Side-chain changes in a nanobody designed against VSTM5

The target is V-set and transmembrane domain-containing protein 5 (VSTM5).

Target sequence: MGSPEDAQDKHMRWARGSAGQGVSLYIPQSAINATVEEDILLSVEYSCHGVPTIVWRYTSNWGVQKIVEWKPGTQANISQSHKDRVCTFDNGSIQLFSVGVRDSGYYVITVTESLGSSQFGTIVLHVSESTTEEIELQDVEC

Starting nanobody, numbered sequentially along its chain: DVQLQASGGGSVQAGGSLRLSCVASQNISKFFLLGWYRQVPGSQRERVALIVDIYILYAGSVEGRFTISRDNAKNSIYLQMNNLKPEDSAVYYCRAITLDDYWGQGTQVTVSS

Backbone model:
């Protein structure tokens, strides 16, 4: 009885020539509602060949800006606008600390493998003001 | 290494229409952000219309009058501008983002009353 084949193994067999399979990117929750001062996790999972470069960008009515860039396993290059407000995870996720209404917008992750294949996905964040008490969410470790 | 060539600007009377085109030197399906910005002298560039992944965003001042679209086969993005007003006069720039942030050279739109 044979073992189930790895889905990546079948995908690799289809990529003839020097180009391997592309990047896989999964976003469990692509829309998040939060209230001011919450810490929120922008959660993703990816797979690719080798160690990729991961970039998160933020797009809103006020502009487009890079939040952070890193290779998993190395120190992240966090933009000045998000210094001390962001941490990164090896699976490509980031935590935003203490969000405000101005953090509402489109958060785009790009995962680029060393051979140049890339994939992107978007999480939409809506942050509302609260006039009532909030139940504090469990802290997420970096 | 990505070049964006904007065209389609010109002069038109208020109430008229124009269609801007931007042709990319590479496959635009790889860009997560494609869009149009505009600038009048002495001001910062302002967002007009964006495609961000599957989402389309418009500035409030142009919503309902302008339509952004793309044609991946022609590596092009478009801005259909209807019911133009004098305040729409500006240099219009296309933008594309993947790993890097690329801008076209701009095309002038002039709307006279």
């Amino acid at each position: 009885m044979g073992s189930p084949e790895d889905a990546q193994d079948k995908h690799m067999r289809w990529a003839r020539g020097s180009a391997g399979q592309g990047v896989s990117l999964y976003i469990p929750q692509s829309a998040i509602n939060a209230t001011v001062e919450e810490d929120i996790l922008l959660s993703v999972e990816y797979s690719c060949h080798g160690v990729p470069t991961i970039v998160w960008r933020y797009t809103s009515n006020w502009g487009v800006q890079k939040i952070v860039e890193w290779k998993p396993g190395t120190q992240a290059n966090i933009s000045q606008s998000h210094k001390d407000r962001v941490c990164t995870f090896d699976n490509g996720s980031i935590q935003l600390f203490s969000v405000g209404v101005r953090d509402s917008g489109y958060y785009v992750i790009t995962v680029t493998e060393s051979l140049g294949s890339s994939q992107f996905g978007t999480i939409v964040l809506h942050v509302s003001e609260s006039t009532t008490e909030e139940i504090e969410l469990q802290d997420v470790e970096c | 290494d990505v070049q964006l060539q904007a065209s389609g600007g010109g002069s038109v009377q208020a109430g008229g229409s124009l269609r801007l085109s931007c042709v990319a030197s590479q496959n635009i399906s790889k860009f997560f952000l494609l869009g149009w910005y505009r600038q009048v002298p002495g001001s910062q560039r302002e967002r007009v219309a964006l495609i961000v992944d599957i989402y389309i965003l418009y500035a409030g001042s142009v919503e309902g009058r302008f339509t952004i679209s793309r044609d991946n086969a022609k590596n092009s993005i478009y801005l259909q501008m209807n019911n133009l007003k004098p305040e729409d006069s500006a240099v219009y720039y296309c933008r594309a983002i993947t790993l890097d942030d690329y801008w076209g050279q701009g095309t002038q739109v002039t709307v006279s009353s």

All structures and binding effects described here are computed predictions, not measurements.

The first round makes two mutations in the binder's CDR2, L to T at position 50 and V to L at position 52. With both in place, the complex is predicted to be more stable. Position 50 gives up only a faint contact with the target's T59. V52 rests against that same threonine, while the longer leucine also reaches the target's Y106 and V108. Covering more of this largely nonpolar patch probably helps, though the two mutations are not separated. Both enter the working design.

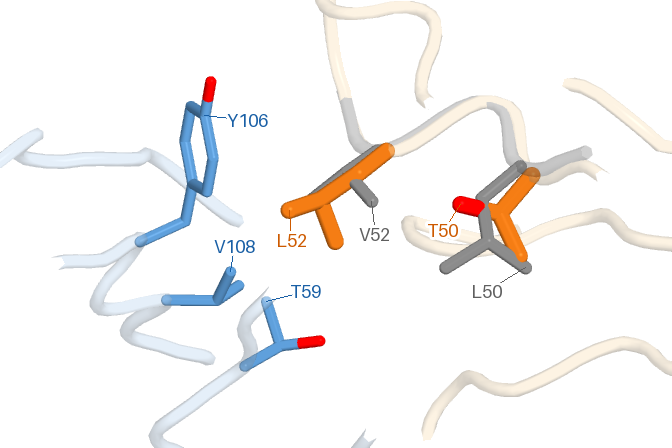
V to L at 52 and L to T at 50 near target T59, Y106 and V108, with old side chains gray, new ones orange and target residues blue. These views use one predicted model apiece and draw its polar contacts as dashes; the description keeps to bonds found in a majority of the models.

The next round changes F to I at position 32 in CDR1 and I to P at position 97 in CDR3. Predicted binding falls sharply, and the binder has no reliable placement. F32 normally lies against target R57, V108 and F120, and I97 against target V64. Isoleucine lacks the broad aromatic face, and proline restricts the backbone, so either could be responsible. Neither is kept.

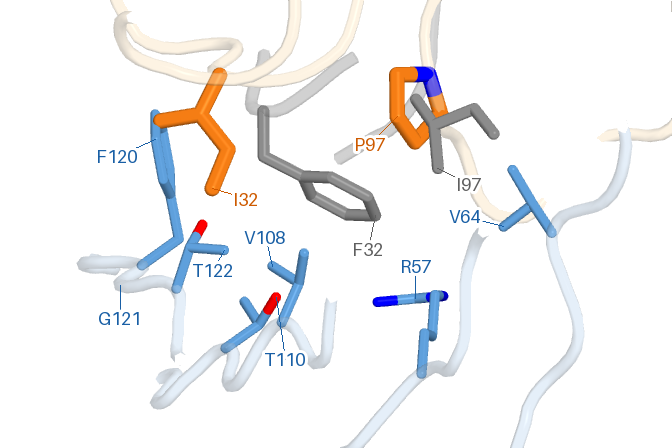
F to I at 32 and I to P at 97, overlaid on the earlier pose, with target R57, V64, V108 and F120.

Back in CDR2, L to Y at position 52 is paired with D to S at position 53. Compared with the working design, modelled binding is far inferior, with no dependable docking. Tyrosine may be too bulky for the space leucine fills. D53 sits against target F120 and T122 and makes hydrogen bonds to T122, including its backbone, which serine may be too short to reach. The pair is dropped.

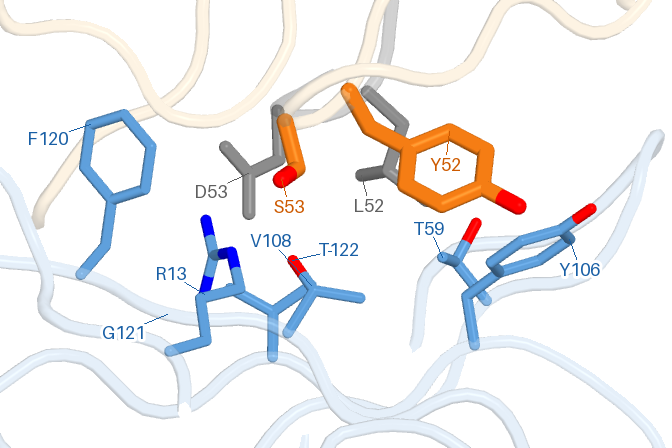
L to Y at 52 and D to S at 53, overlaid on the earlier pose, with target Y106, V108, F120 and T122.

Y to R at position 58 in CDR2, with T to Y at position 98 in CDR3, is predicted to leave binding about the same. Position 58 loses a marginal contact with target N61. Y98 keeps the backbone hydrogen bond to target R57 and adds both packing and a hydrogen bond with target S118. New contacts evidently need not bring a net gain, and the working design stays as it is.

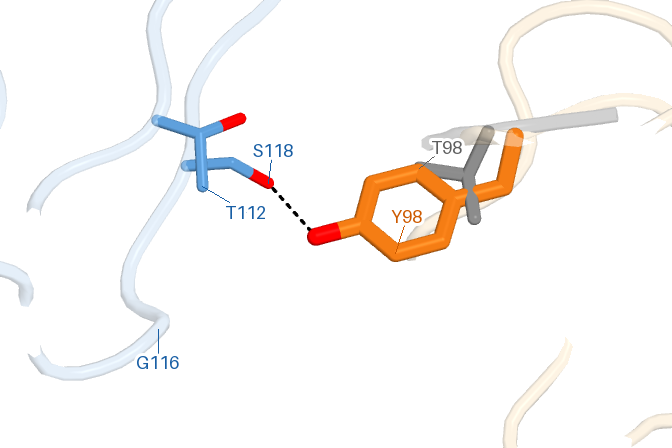
T to Y at 98 beside target T112, G116 and S118.

L to N at position 52, made alone, reads as a large loss in predicted binding. The contacts with target T59, Y106 and V108 give way to an uncertain pose. Asparagine is close to leucine in size, but its amide needs hydrogen-bond partners when buried. This suggests that the patch requires nonpolar character as well as fit. Leucine stays.

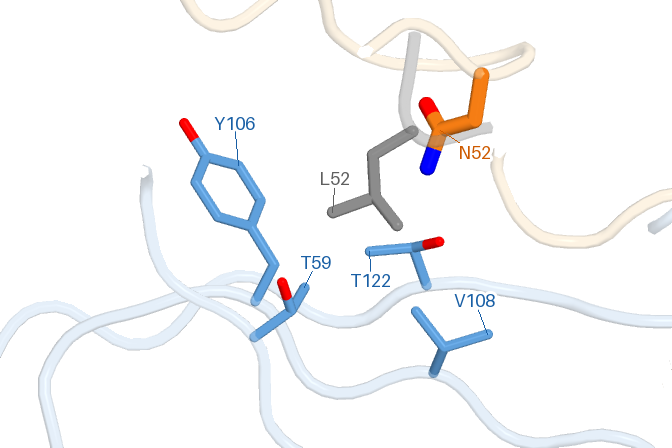
L to N at 52, overlaid on the earlier pose, with target T59, Y106 and V108.

I to M at position 97 is likely to benefit binding, according to the prediction. Both residues lie against target V64, so the contacts alone do not explain the gain. Methionine is unbranched and flexible, and may settle more comfortably against the valine. M97 joins the working design.

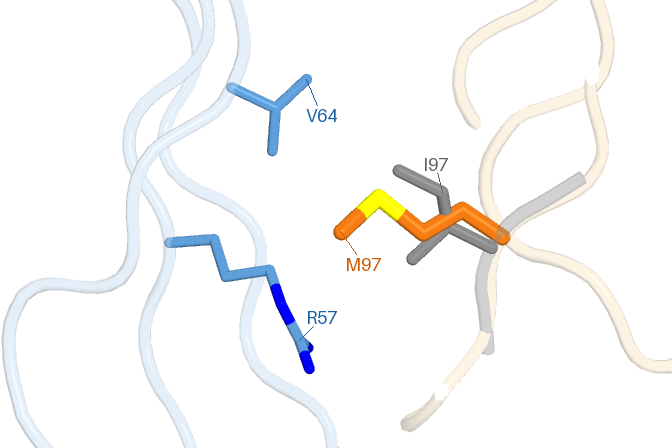
I to M at 97 near target R57 and V64.

If CDR1 takes K to R at position 30 and F to V at position 32, the complex is expected to be much less stable. No trustworthy pose emerges. K30 only skims target S18 and F120, whereas F32 spans target R57, V108, T110 and F120. Shrinking that ring is the likelier cause, although arginine's part is not isolated. Both mutations are discarded.

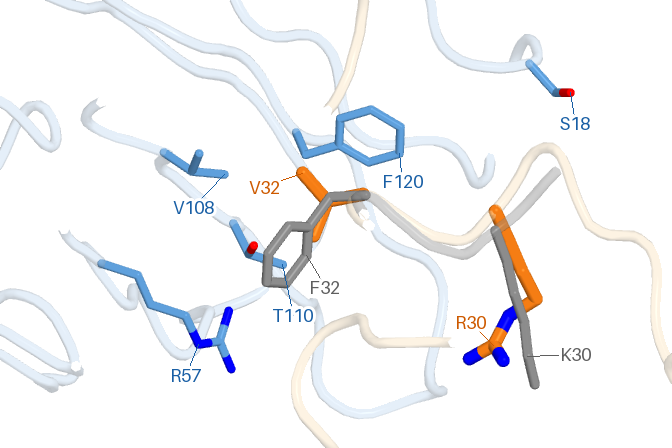
F to V at 32 and K to R at 30, with target S18, R57, V108, T110 and F120.

For D to Q at position 53 with T to E at position 98, predicted affinity drops steeply. Q53 keeps the hydrogen bonds to target T122, but its packing moves from target F120 and T122 to F120 and G121. E98 loses the backbone hydrogen bond to target R57 and only grazes it, despite their opposite charges. The binder's L99 also leaves target T112. Small shifts in two loops may add up here, and neither mutation is retained.

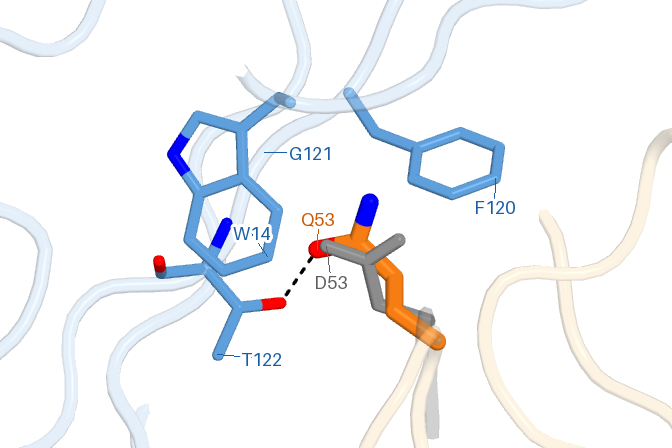
D to Q at 53 with target F120, G121 and T122.

The variant with L to F at position 57 in CDR2 and R to L at position 95 in CDR3 is computed to bind less well than the working design. F57 meets target Y106 just as leucine does, so the ring finds no new partner. Position 95 loses a light touch on target V64, and the binder's L99 again parts from target T112. A displaced CDR3 may account for the loss. The pair is set aside.

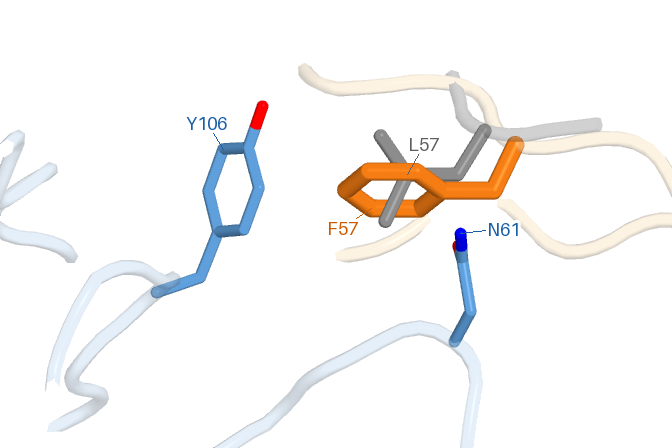
L to F at 57 near target N61 and Y106.

L to F at position 33 in CDR1, with L to P at position 99 in CDR3, is predicted to make a far poorer binder, one that cannot be placed with confidence. L33 is only just in contact with target V64. L99 leans on target T112 and forms a backbone hydrogen bond with target R57. Proline could distort that stretch of backbone, and phenylalanine could crowd its neighbours. Both leucines remain.

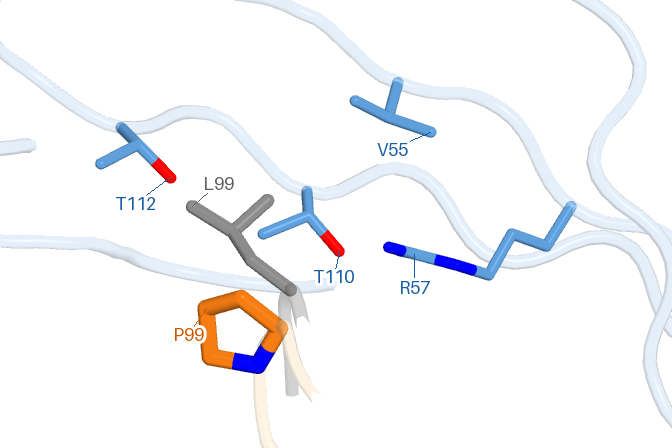
L to P at 99 with target R57, T110 and T112.

K to L at position 30, together with L to Y at position 57, amounts to a heavy loss in modelled binding. Position 30 keeps its faint contact with target F120 and loses the one with target S18. Y57 abandons target Y106 and merely brushes target N61. Losing the nonpolar contact with Y106 is a plausible cause, though the removed lysine charge may also matter. Neither is adopted.

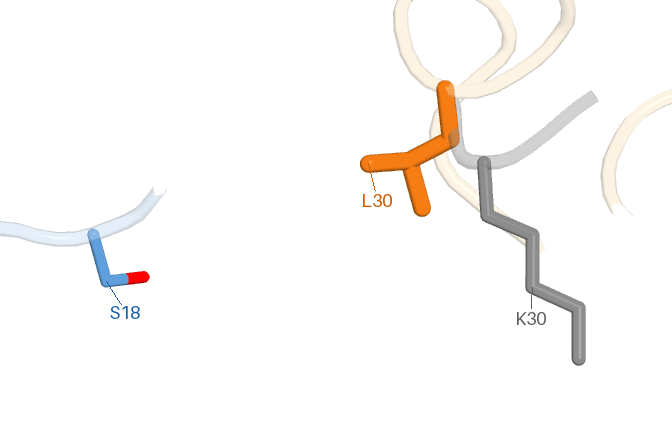
K to L at 30 near target S18.

D to S at position 53, now with L to W at position 57, is expected to be highly detrimental. The pose becomes unreliable. Serine again puts the hydrogen bonds to target T122 at risk, and tryptophan brings a much larger side chain to target Y106. All three aromatic replacements at 57 accompany predicted losses, but always alongside another mutation. The working design is unchanged.

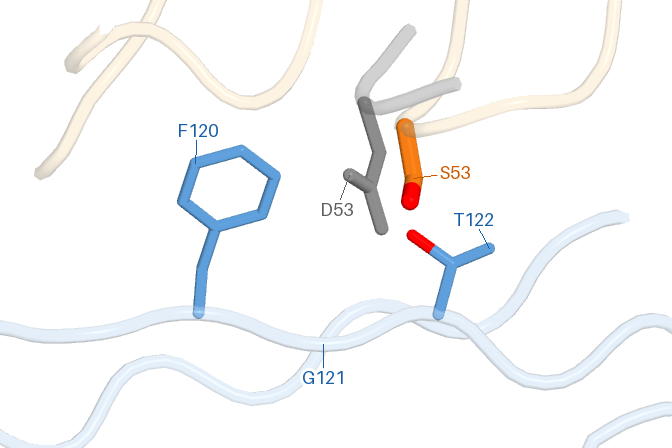
D to S at 53 beside target F120, G121 and T122.

Should the binder acquire P in place of L at position 52, the predicted complex is far less stable, with no settled arrangement. Proline is nonpolar, but it probably cannot span target T59, Y106 and V108 as leucine does. It also removes a backbone NH and may bend CDR2 right beside the binder's D53. Leucine is kept.

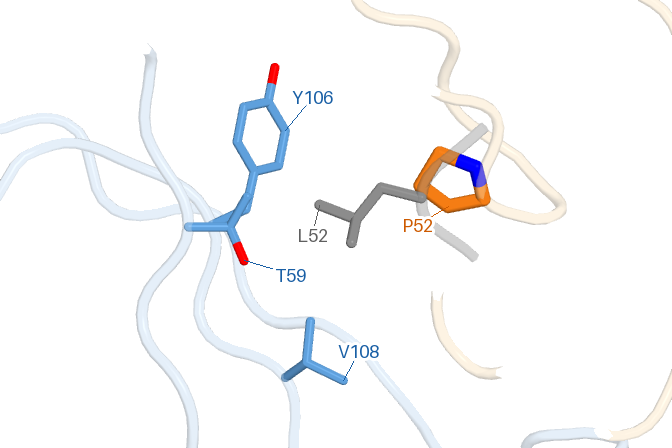
L to P at 52, overlaid on the earlier pose, with target T59, Y106 and V108.

With M to K at position 97, predicted affinity goes down. The binder adopts a different pose, in which lysine forms a salt bridge with target D39 and a hydrogen bond with target S98 in place of methionine's contact with target V64. A charge probably suits the original nonpolar site poorly, and these polar contacts do not make up for the move. M97 stays.

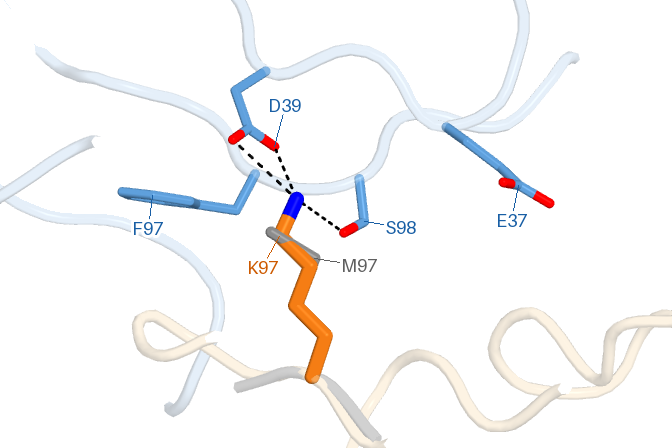
M to K at 97, with the old binder overlaid on the new pose, near target D39 and S98.

Set against the working design, S to Y at position 29 in CDR1 with L to V at position 52 gives inferior computed binding. S29 lightly touches target S18 and F120, while tyrosine lies along target G17, S18 and A19. V52, however, loses target Y106 and keeps only weak contact with T59 and V108. That retreat may outweigh anything tyrosine adds, consistent with the first round. Neither is carried forward.

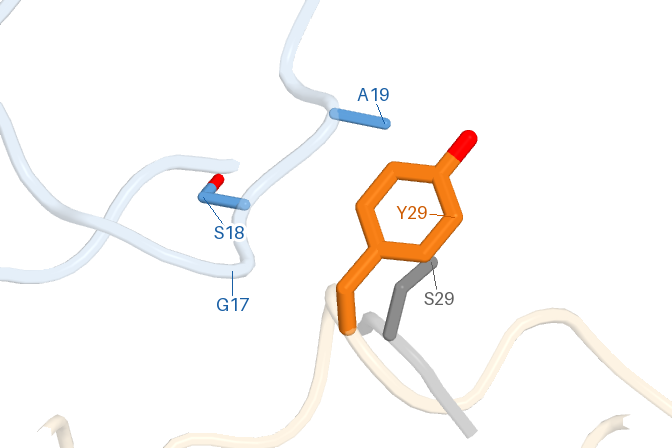
S to Y at 29 with target G17, S18 and A19.

S to D at position 29, with T to L at position 98, is predicted to give a better binder. D29 retains only a glancing contact with target F120. L98 trades the backbone hydrogen bond to target R57 for packing against target S118. That packing may help, but Y98 also reaches S118 without a net gain, so the contacts do not settle which mutation deserves credit. Both enter the working design.

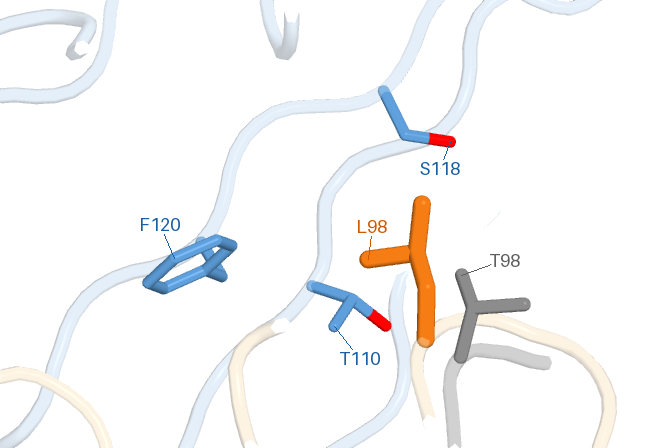
T to L at 98 with target T110, S118 and F120.

L to V at position 52, with D to N at position 53, comes out as a large predicted loss. Valine contacts only target T59, giving up Y106 and V108. Asparagine still rests against target F120 and T122 and keeps one hydrogen bond to T122, but loses the one to its backbone. CDR2 seems to loosen at two neighbouring points, and the pair is rejected.

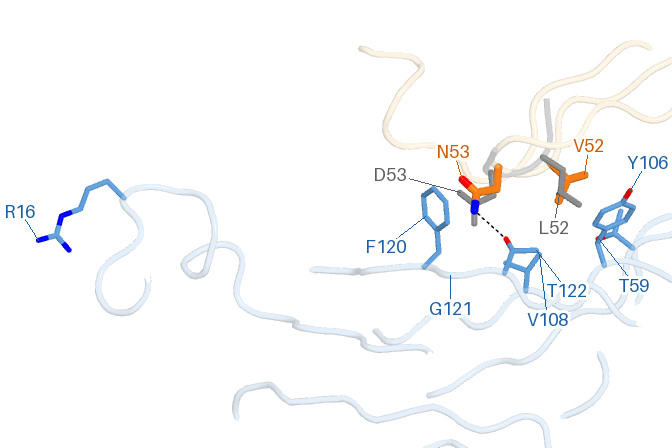
D to N at 53 and L to V at 52, with target T59, Y106, V108, F120 and T122.

The best design overall carries D29, T50, L52, M97 and L98. It is predicted to bind far better than the starting nanobody, with a confidently modelled interface.

Final sequence: DVQLQASGGGSVQAGGSLRLSCVASQNIDKFFLLGWYRQVPGSQRERVATILDIYILYAGSVEGRFTISRDNAKNSIYLQMNNLKPEDSAVYYCRAMLLDDYWGQGTQVTVSS

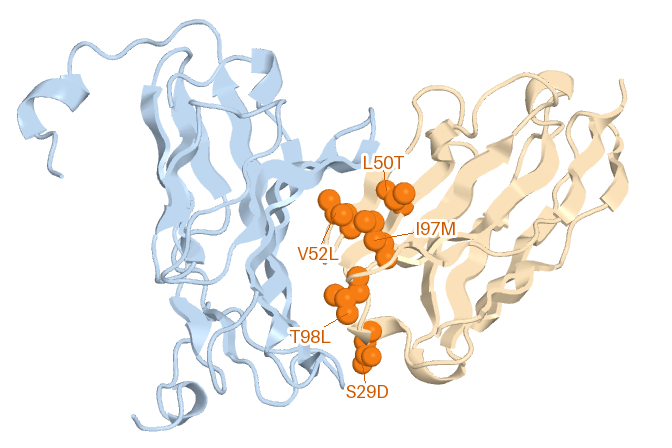
The final complex, with the target pale blue, the binder pale orange and side chains that differ from the start as orange spheres.

The predictions favor a binder that covers the target's strands with well-fitted, mostly nonpolar side chains. Binder position 52 wants leucine, spanning target T59, Y106 and V108. Position 97 wants an uncharged, flexible side chain such as methionine, which in the final design meets target R57 and V64. With less certainty, since they change only in pairs, the favored residues also include an aromatic F32 over target R57, V108, T110 and F120, and a short, acidic D53 hydrogen-bonded to target T122. Leucines at 57, 98 and 99 supply packing against target Y106, S118 and T112, respectively. The binder's Y55, against target Y106, T122 and V124, and its framework R47, hydrogen-bonded to target N61, complete the interface but are never varied.

The clearest things to avoid are asparagine or proline at 52 and lysine at 97. Paired mutations also caution against valine or tyrosine at 52, smaller residues at 32, replacing D53, aromatic residues at 57, and proline at 97 or 99.